# A minibinder against a TIGR02391 family protein from Neisseria gonorrhoeae

The site on this TIGR02391 family protein is mostly helical and mixes hydrophobic side chains with acidic and basic ones. A binder has to cover the greasy parts without leaving nearby polar groups short of partners. Ours is a 66-residue minibinder with two helices.

Target sequence: MHQDLHTACNDFYNEKKDYLSAAIEAVKVFEDKVQKQTGLHSIDGRELIEKAFGSKKSMLLLTNNKTQAEQNLEDGLEQLACGTWTGFRNPVQHELRANLSPSIFNDKDALDLISLVSYLLRKVEQTKKRAKPTSP

Starting binder: SNRPWTPEERREAFDALLDYSDATYDLERFIHEADGRGEEPDPVELARLRERDARRQARYMVARAQ

Backbone model:
């Protein structure tokens, strides 16, 4: 378990607390972890995620990035992370989502999102920095 | 179910998720650390961690299905 998730999602336990807010806090934990893993503390959002993950130019790799399957997994991690941020952490959507219908997004959906964030956290912690080119 | 959880159901589902997440994290870290040493994971501890992960997964699946 990520203690950071437990702390950040504390509002999920409160009787009157918006479970959506807890899910958003979970996404913030992931973004912070990516900043720490990359050392890019002054950028966030899509720019951060696109620099961090992916098979082509990423700072972090989950795999050896040699086979097509490994490259697809690297690209898939980038797309999952970007989609999670866009749907819930993006400031524009963050401000607008307060009126989401429970038939579209309920407390069970929020927990599933927190579960996805737990997966993303586990994977980013398993990444290693991409090797630098060898000096002449 | 499409209905909102009660506060008690929400608490149980979240506790079960975090508990399960801990088990999975510990299991994968144990395997990863052994791999970093160039060793096979100790089979007794591996079996213990897998059983814990499976039990916590089952608890979570029950809680989530409410």
């Amino acid at each position: 378990m990520h203690q950071d998730l437990h702390t950040a999602c504390n509002d999920f336990y409160n009787e009157k607390k918006d479970y959506l807010s807890a899910a958003i806090e979970a996404v913030k934990v992931f973004e912070d972890k990516v900043q720490k893993q990359t050392g890019l503390h002054s950028i966030d959002g899509r720019e951060l995620i696109e620099k961090a993950f992916g098979s082509k130019k990423s700072m972090l790799l989950l795999t050896n990035n040699k086979t097509q399957a490994e490259q697809n997994l690297e690209d898939g991690l980038e797309q999952l992370a970007c989609g999670t941020w866009t749907g819930f952490r993006n400031p524009v959507q963050h401000e607008l989502r307060a009126n989401l219908s429970p038939s579209i997004f309920n407390d069970k959906d929020a927990l599933d999102l927190i579960s996805l964030v737990s997966y993303l956290l586990r994977k980013v912690e398993q990444t290693k920095k991409r090797a630098k080119p060898t000096s002449p | 179910s499409n209905r909102p959880w009660t506060p008690e159901e929400r608490r149980e589902a979240f506790d079960a998720l975090l508990d399960y997440s801990d088990a999975t994290y510990d299991l994968e870290r144990f395997i990863h650390e052994a791999d970093g040493r160039g060793e096979e994971p100790d089979p007794v501890e591996l079996a213990r961690l897998r059983e814990r992960d499976a039990r916590r997964q089952a608890r979570y699946m029950v809680a989530r299905a409410q």

All structures here are modeled, so every effect on binding is a prediction, not a measurement. Each trial modifies the reference, the best design so far, and is compared with it. Target residues are labeled as such; all others belong to the binder.

## 1. T24H + Q66D

T24, in helix 1, packs against target R122, and the terminal Q66 makes a backbone hydrogen bond with target K108. Once both replacements are in the sequence, predicted affinity is much lower. The model finds no reliable placement for the binder, so contacts cannot explain the drop.

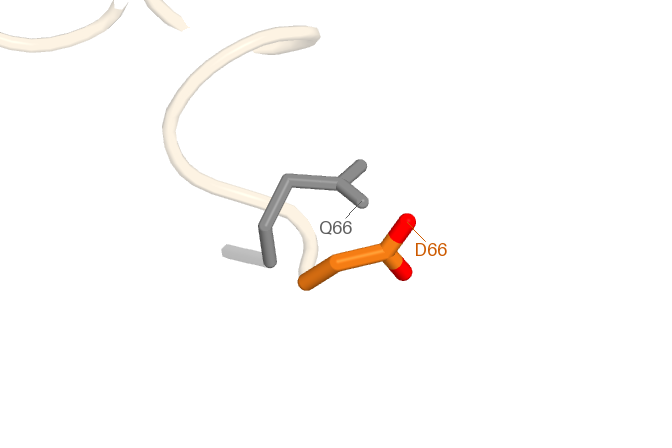
Q66D, with no target residue near enough to draw; close-ups show old side chains in gray, new ones in orange and target residues in blue. In every panel, a dashed line is a polar contact in that particular model; the text goes by what most predictions agree on, which may be fewer bonds.

## 2. R3Y + R64E

R3, in the N-terminal loop, grazes target K108. R64, in helix 2, packs against that lysine and forms a salt bridge with target D112. Predicted binding is far down against the reference, with no dependable pose. Placing an acid beside target D112 is a plausible cause.

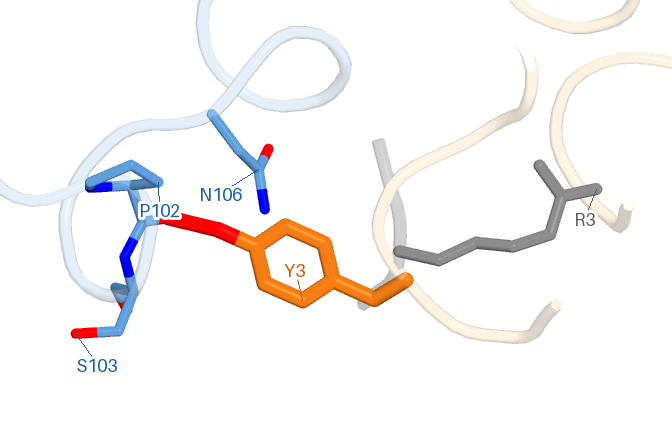
R3Y with target P102, S103 and N106.

## 3. D15A + R64T

D15, in helix 1, hydrogen-bonds to target Y13, while R64 pairs with target D112. The computed effect on binding is strongly detrimental, and the binder's position becomes uncertain. Alanine cannot keep the hydrogen bond, and threonine is probably too short to stand in for arginine.

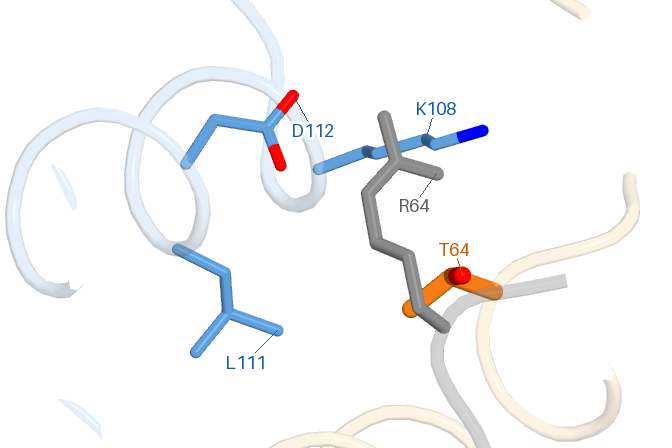
R64T with target K108, L111 and D112.

## 4. L18P + Y25F

In helix 1, L18 rests on target M1 and H6, and Y25 packs against and hydrogen-bonds to target E125. This variant is predicted to engage the target far less tightly than the reference. No trustworthy pose emerges. Proline likely disrupts the helix, obscuring any cost of removing the tyrosine hydroxyl.

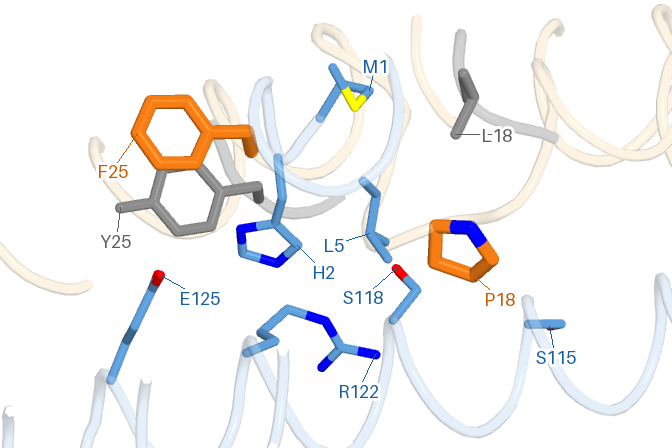
L18P + Y25F laid onto the reference pose, with target M1, H2, L5, S118, R122 and E125.

## 5. A13V + L17H

A13 brushes target L111, and L17, a helical turn further on, packs against target L111, I114 and S115. The pair is a large predicted regression from the reference. The complex is poorly defined, but polar histidine seems ill suited to this largely hydrophobic patch.

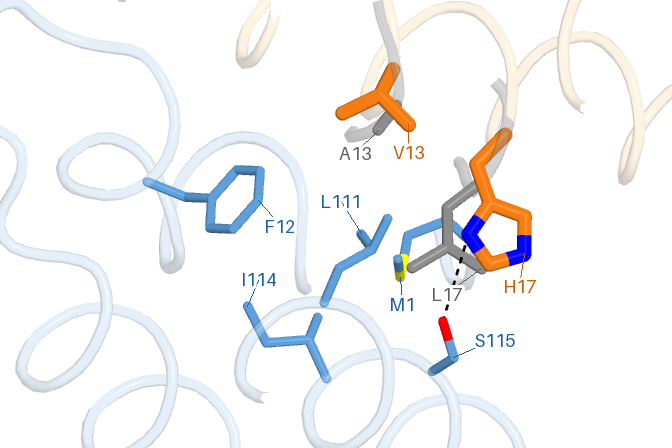
A13V + L17H with target M1, F12, L111, I114 and S115.

## 6. D22N + E28H

D22 lies against target M1 and hydrogen-bonds to its backbone. E28 forms salt bridges with target R122 and K123 and a hydrogen bond with target Q126. With these replacements, expected affinity is lower and the pose uncertain. Both remove negative charge, which may matter most opposite the target's basic pair.

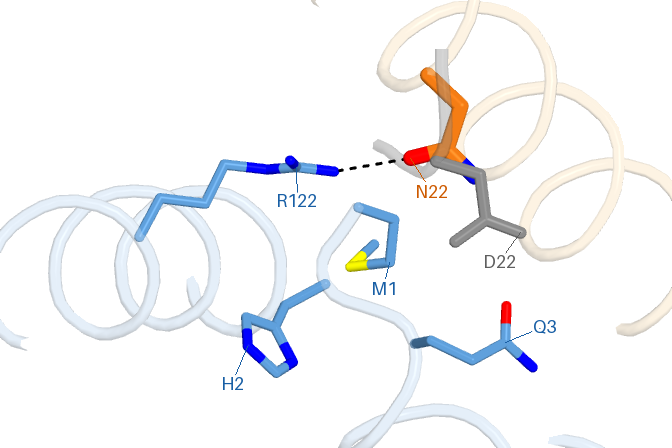
D22N with target M1, H2, Q3 and R122.

## 7. W5F + L18F

W5, in the N-terminal loop, covers target D107, K108 and L111 and makes a backbone hydrogen bond with the aspartate. L18 touches target M1 and H6. Predicted binding is up against the reference.

F5 preserves the tryptophan's contacts, while F18 packs against target L5, H6 and I114. The larger side chain at 18 may fill this hydrophobic surface better, though neither replacement is tested alone. F14 loses target L111, and D22 its hydrogen bond to target M1. Both replacements carry forward.

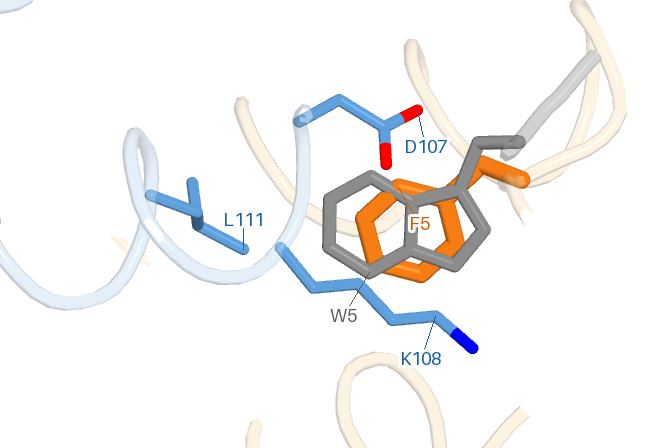
W5F with target D107, K108 and L111.

## 8. S1D + R11F

S1 makes a backbone hydrogen bond with target K108, and R11, in helix 1, leans on target Y13. The modeled effect on binding is detrimental. F11 still meets the tyrosine, but D1 only skims the lysine despite its opposite charge. F14 also loses target H6, and R3 approaches the like-charged target K108; these shifts may add to the cost.

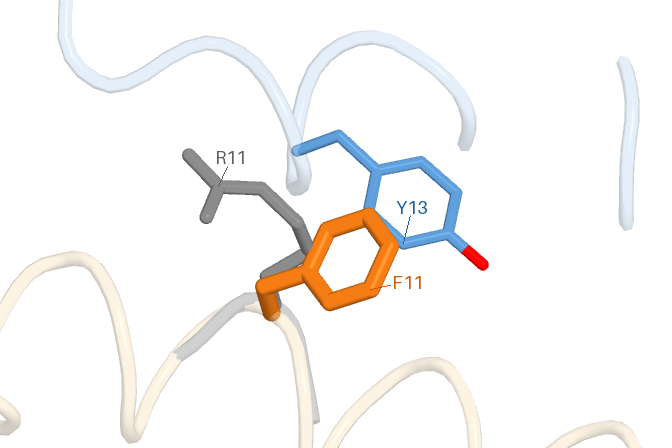
R11F with target Y13.

## 9. N2G + F5M + F14L

N2 lightly touches target N106 and K108, F5 covers target D107, K108 and L111, and F14, in helix 1, spans target H6, C9, F12 and Y13. The variant is expected to bind less tightly than the reference. G2 has no lasting contact, M5 misses target L111, and L14 reaches only target Y13 and I114. Aliphatic side chains seem to cover this surface less well than the rings.

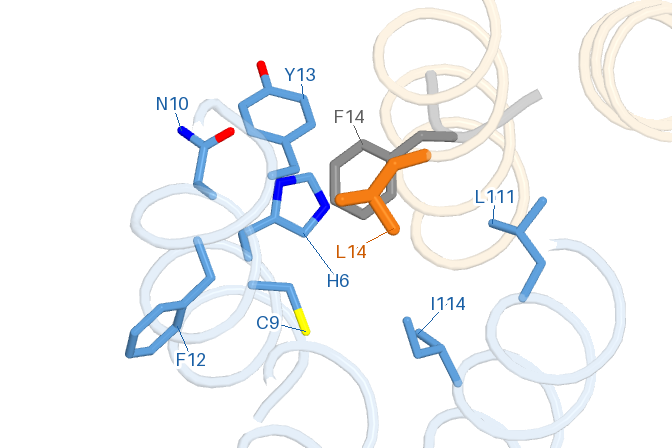
F14L with target H6, C9, F12, Y13 and I114.

## 10. F5Y + D22H + T24W

F5 sits on target D107, K108 and L111, D22 on target M1, and T24 on target R122. The prediction is a large regression. Y5 keeps the same contacts and W24 still meets target R122, but H22 leaves target M1. E28 loses its salt bridge to target R122, and F18 loses target I114. Added bulk near the arginine may unsettle helix 1.

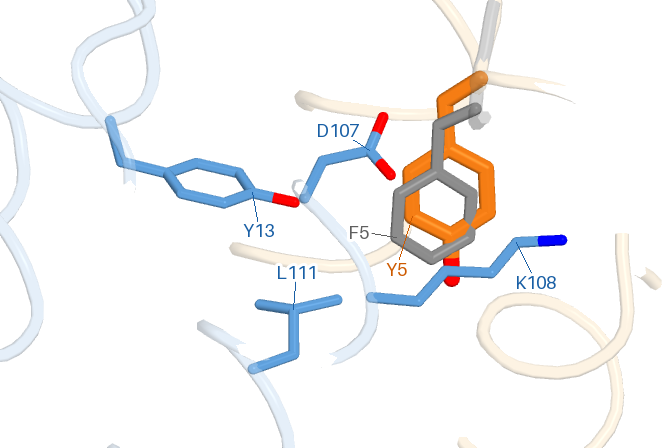
F5Y with target Y13, D107, K108 and L111.

## 11. F5M + F14L

The phenylalanines facing target L111 and Y13 are replaced as in trial 9, this time keeping N2. Predicted affinity is lower. M5 again misses target L111, and L14 contacts target F12, Y13 and I114 but gives up target H6 and C9. The decline therefore does not require N2G, although the two ring replacements remain unseparated.

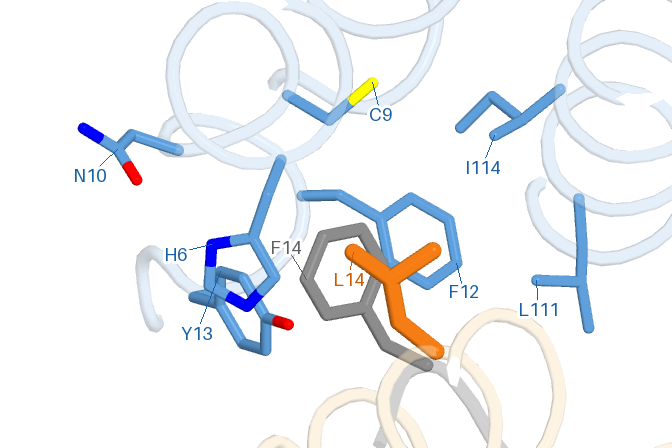
F14L with target H6, C9, F12, Y13 and I114.

## 12. R3K + Q66D

In this reference, both R3 and Q66 make backbone hydrogen bonds with target K108. Computed binding is down. K3 keeps its bond, but D66 hardly reaches the lysine and S1 loses its bond there too. F18 leaves target I114 as helix 1 gains contacts with target M1. Looser anchoring at the lysine may be responsible.

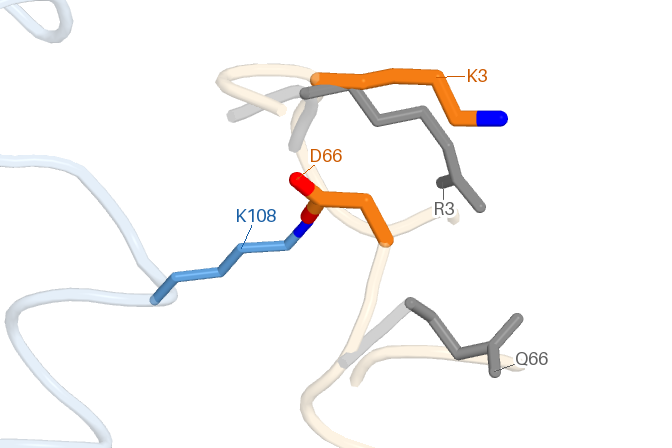
R3K + Q66D with target K108.

## 13. T24Y + Y25L

T24 packs against target R122; Y25 covers target M1, H2 and R122 and hydrogen-bonds to target E125. The predicted effect is strongly detrimental. Both new side chains pack only against target R122, and S21 loses its hydrogen bond to target S118. Every enlargement at 24 so far accompanies a large drop, suggesting limited room, though each comes with other replacements.

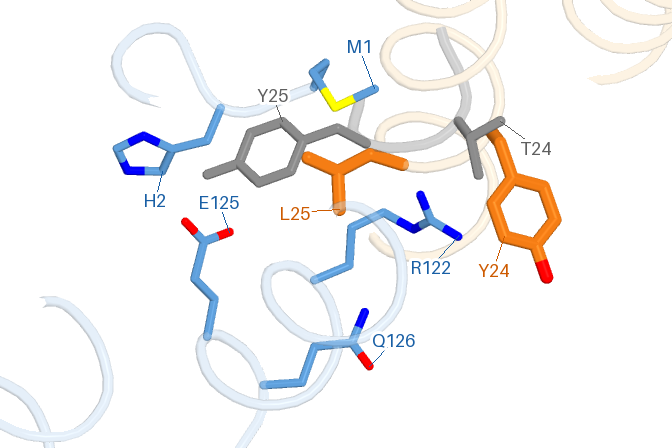
T24Y + Y25L with target M1, H2, R122, E125 and Q126.

## 14. S21L + Y25A + H32R

Along helix 1, S21 hydrogen-bonds to target S118, Y25 lies between target M1 and E125, and H32 grazes target Q126. The variant is predicted to engage the target more tightly than the reference.

L21 packs against target S118 and R32 against target Q126, while A25 makes only glancing contact with target M1 and R122. The new packing may outweigh the lost hydrogen bonds, so the tyrosine is evidently dispensable in this combination. All three replacements carry forward.

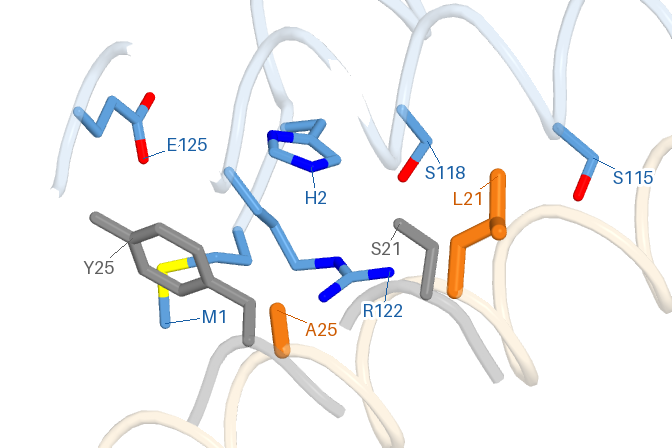
S21L + Y25A with target M1, H2, S118, R122 and E125.

## 15. R3I + L21P + R32H

R3 makes a backbone hydrogen bond with target K108, L21 rests on target S118, and R32 on target Q126. This is a large computed regression, with no credible docking arrangement. Proline lacks the amide hydrogen that a helix needs, making L21P the likeliest cause.

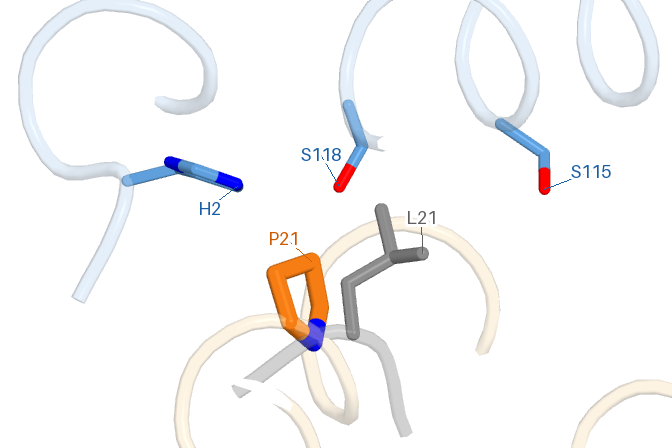
L21P laid onto the reference pose, with target H2, S115 and S118.

## 16. L17F + A65E

L17 packs against target L111 and I114, and A65, at the end of helix 2, brushes target K108. With both replaced, expected affinity is much lower. F17 keeps the leucine's partners and adds target S115, while E65 finds no stable partner. F18 shifts from target I114 to target C9, so the new ring may displace its neighbor.

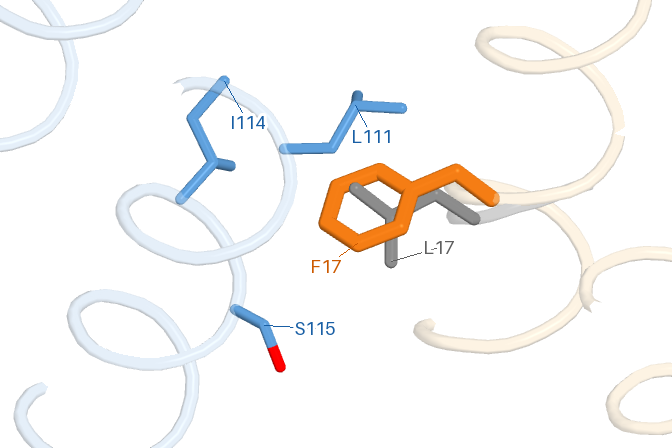
L17F with target L111, I114 and S115.

## 17. S1I + L21T

S1 hydrogen-bonds through its backbone to target K108, and L21 covers target S118. Modeled binding is down against the reference. I1 loses the hydrogen bond, and R64 moves near the like-charged target K108. T21 still touches target S118, but threonine offers less nonpolar surface and favors helices less than leucine, which may contribute.

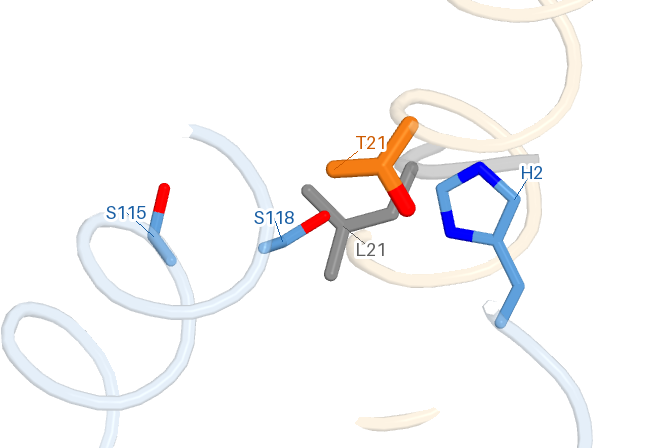
L21T with target H2, S115 and S118.

## 18. R56A + R64Y

In helix 2, R56 has no persistent target contact, while R64 packs against target K108 and forms a salt bridge with target D112. The predicted effect on binding is favorable.

Y64 packs against both residues, hydrogen-bonds to target D112 and makes a backbone hydrogen bond with target K108; R3 loses its own bond there. Tyrosine plausibly satisfies the acid without putting positive charge beside the lysine. A56 stays off the interface, but an indirect contribution remains possible. Both replacements carry forward.

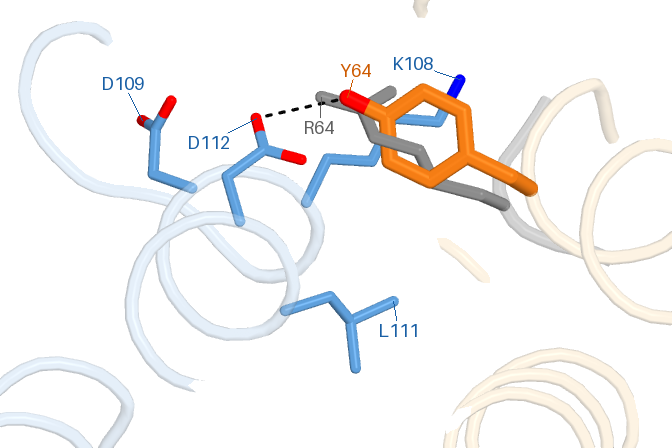
R64Y with target K108, D109, L111 and D112.

## 19. A13L + F14Y

A13 skims target L111, and F14 now packs against target H6, C9, N10, Y13 and N14. The variant is expected to bind far less tightly than the reference. L13 packs against target L111 and Y14 gains hydrogen bonds to target H6, but F5 loses target L111 and its backbone bond to target D107. The leucine may crowd out F5, or the hydroxyl may shift the helix.

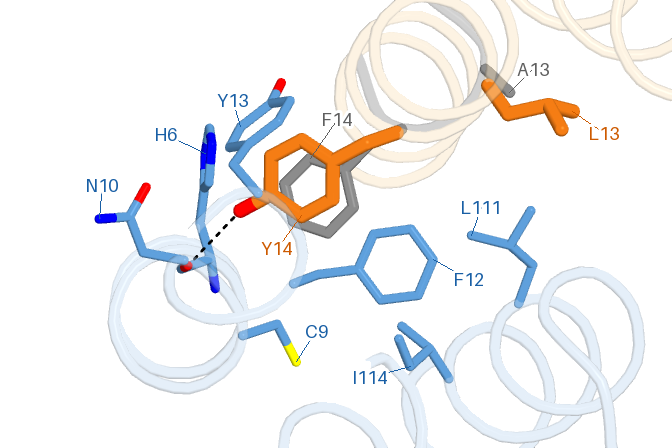
A13L + F14Y with target H6, C9, F12, Y13 and L111.

## The final design and what the target favors

The best design comes from trial 18 and carries W5F + L18F + S21L + Y25A + H32R + R56A + R64Y. It is predicted to bind far better than the starting binder, with a confidently modeled interface.

Final binder: SNRPFTPEERREAFDALFDYLDATADLERFIREADGRGEEPDPVELARLRERDARAQARYMVAYAQ

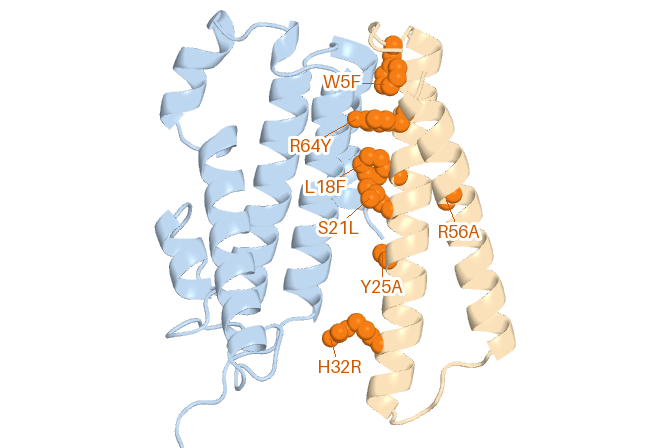
The final complex, with the target pale blue, the binder pale orange and side chains that differ from the start as orange spheres.

The predictions favor a hydrophobic core of F5, F14, L17 and F18 over target L5, H6, C9, Y13, L111 and I114, extended by L21 on target H2 and S118. Around it, they favor acids at 22, facing target H2, and at 28, facing target R122 and K123. A long side chain at 32 reaches target Q126, and tyrosine at 64 joins target K108 and D112.

Since replacements always come in groups, the cautions are inferences. The predictions argue against proline in helix 1, added bulk at 13 or 24, rings at 17, swapping out both F5 and F14 for aliphatic residues, and acidic or short side chains at 64. Acids at the binder's termini bring no predicted gain, despite the nearby target K108.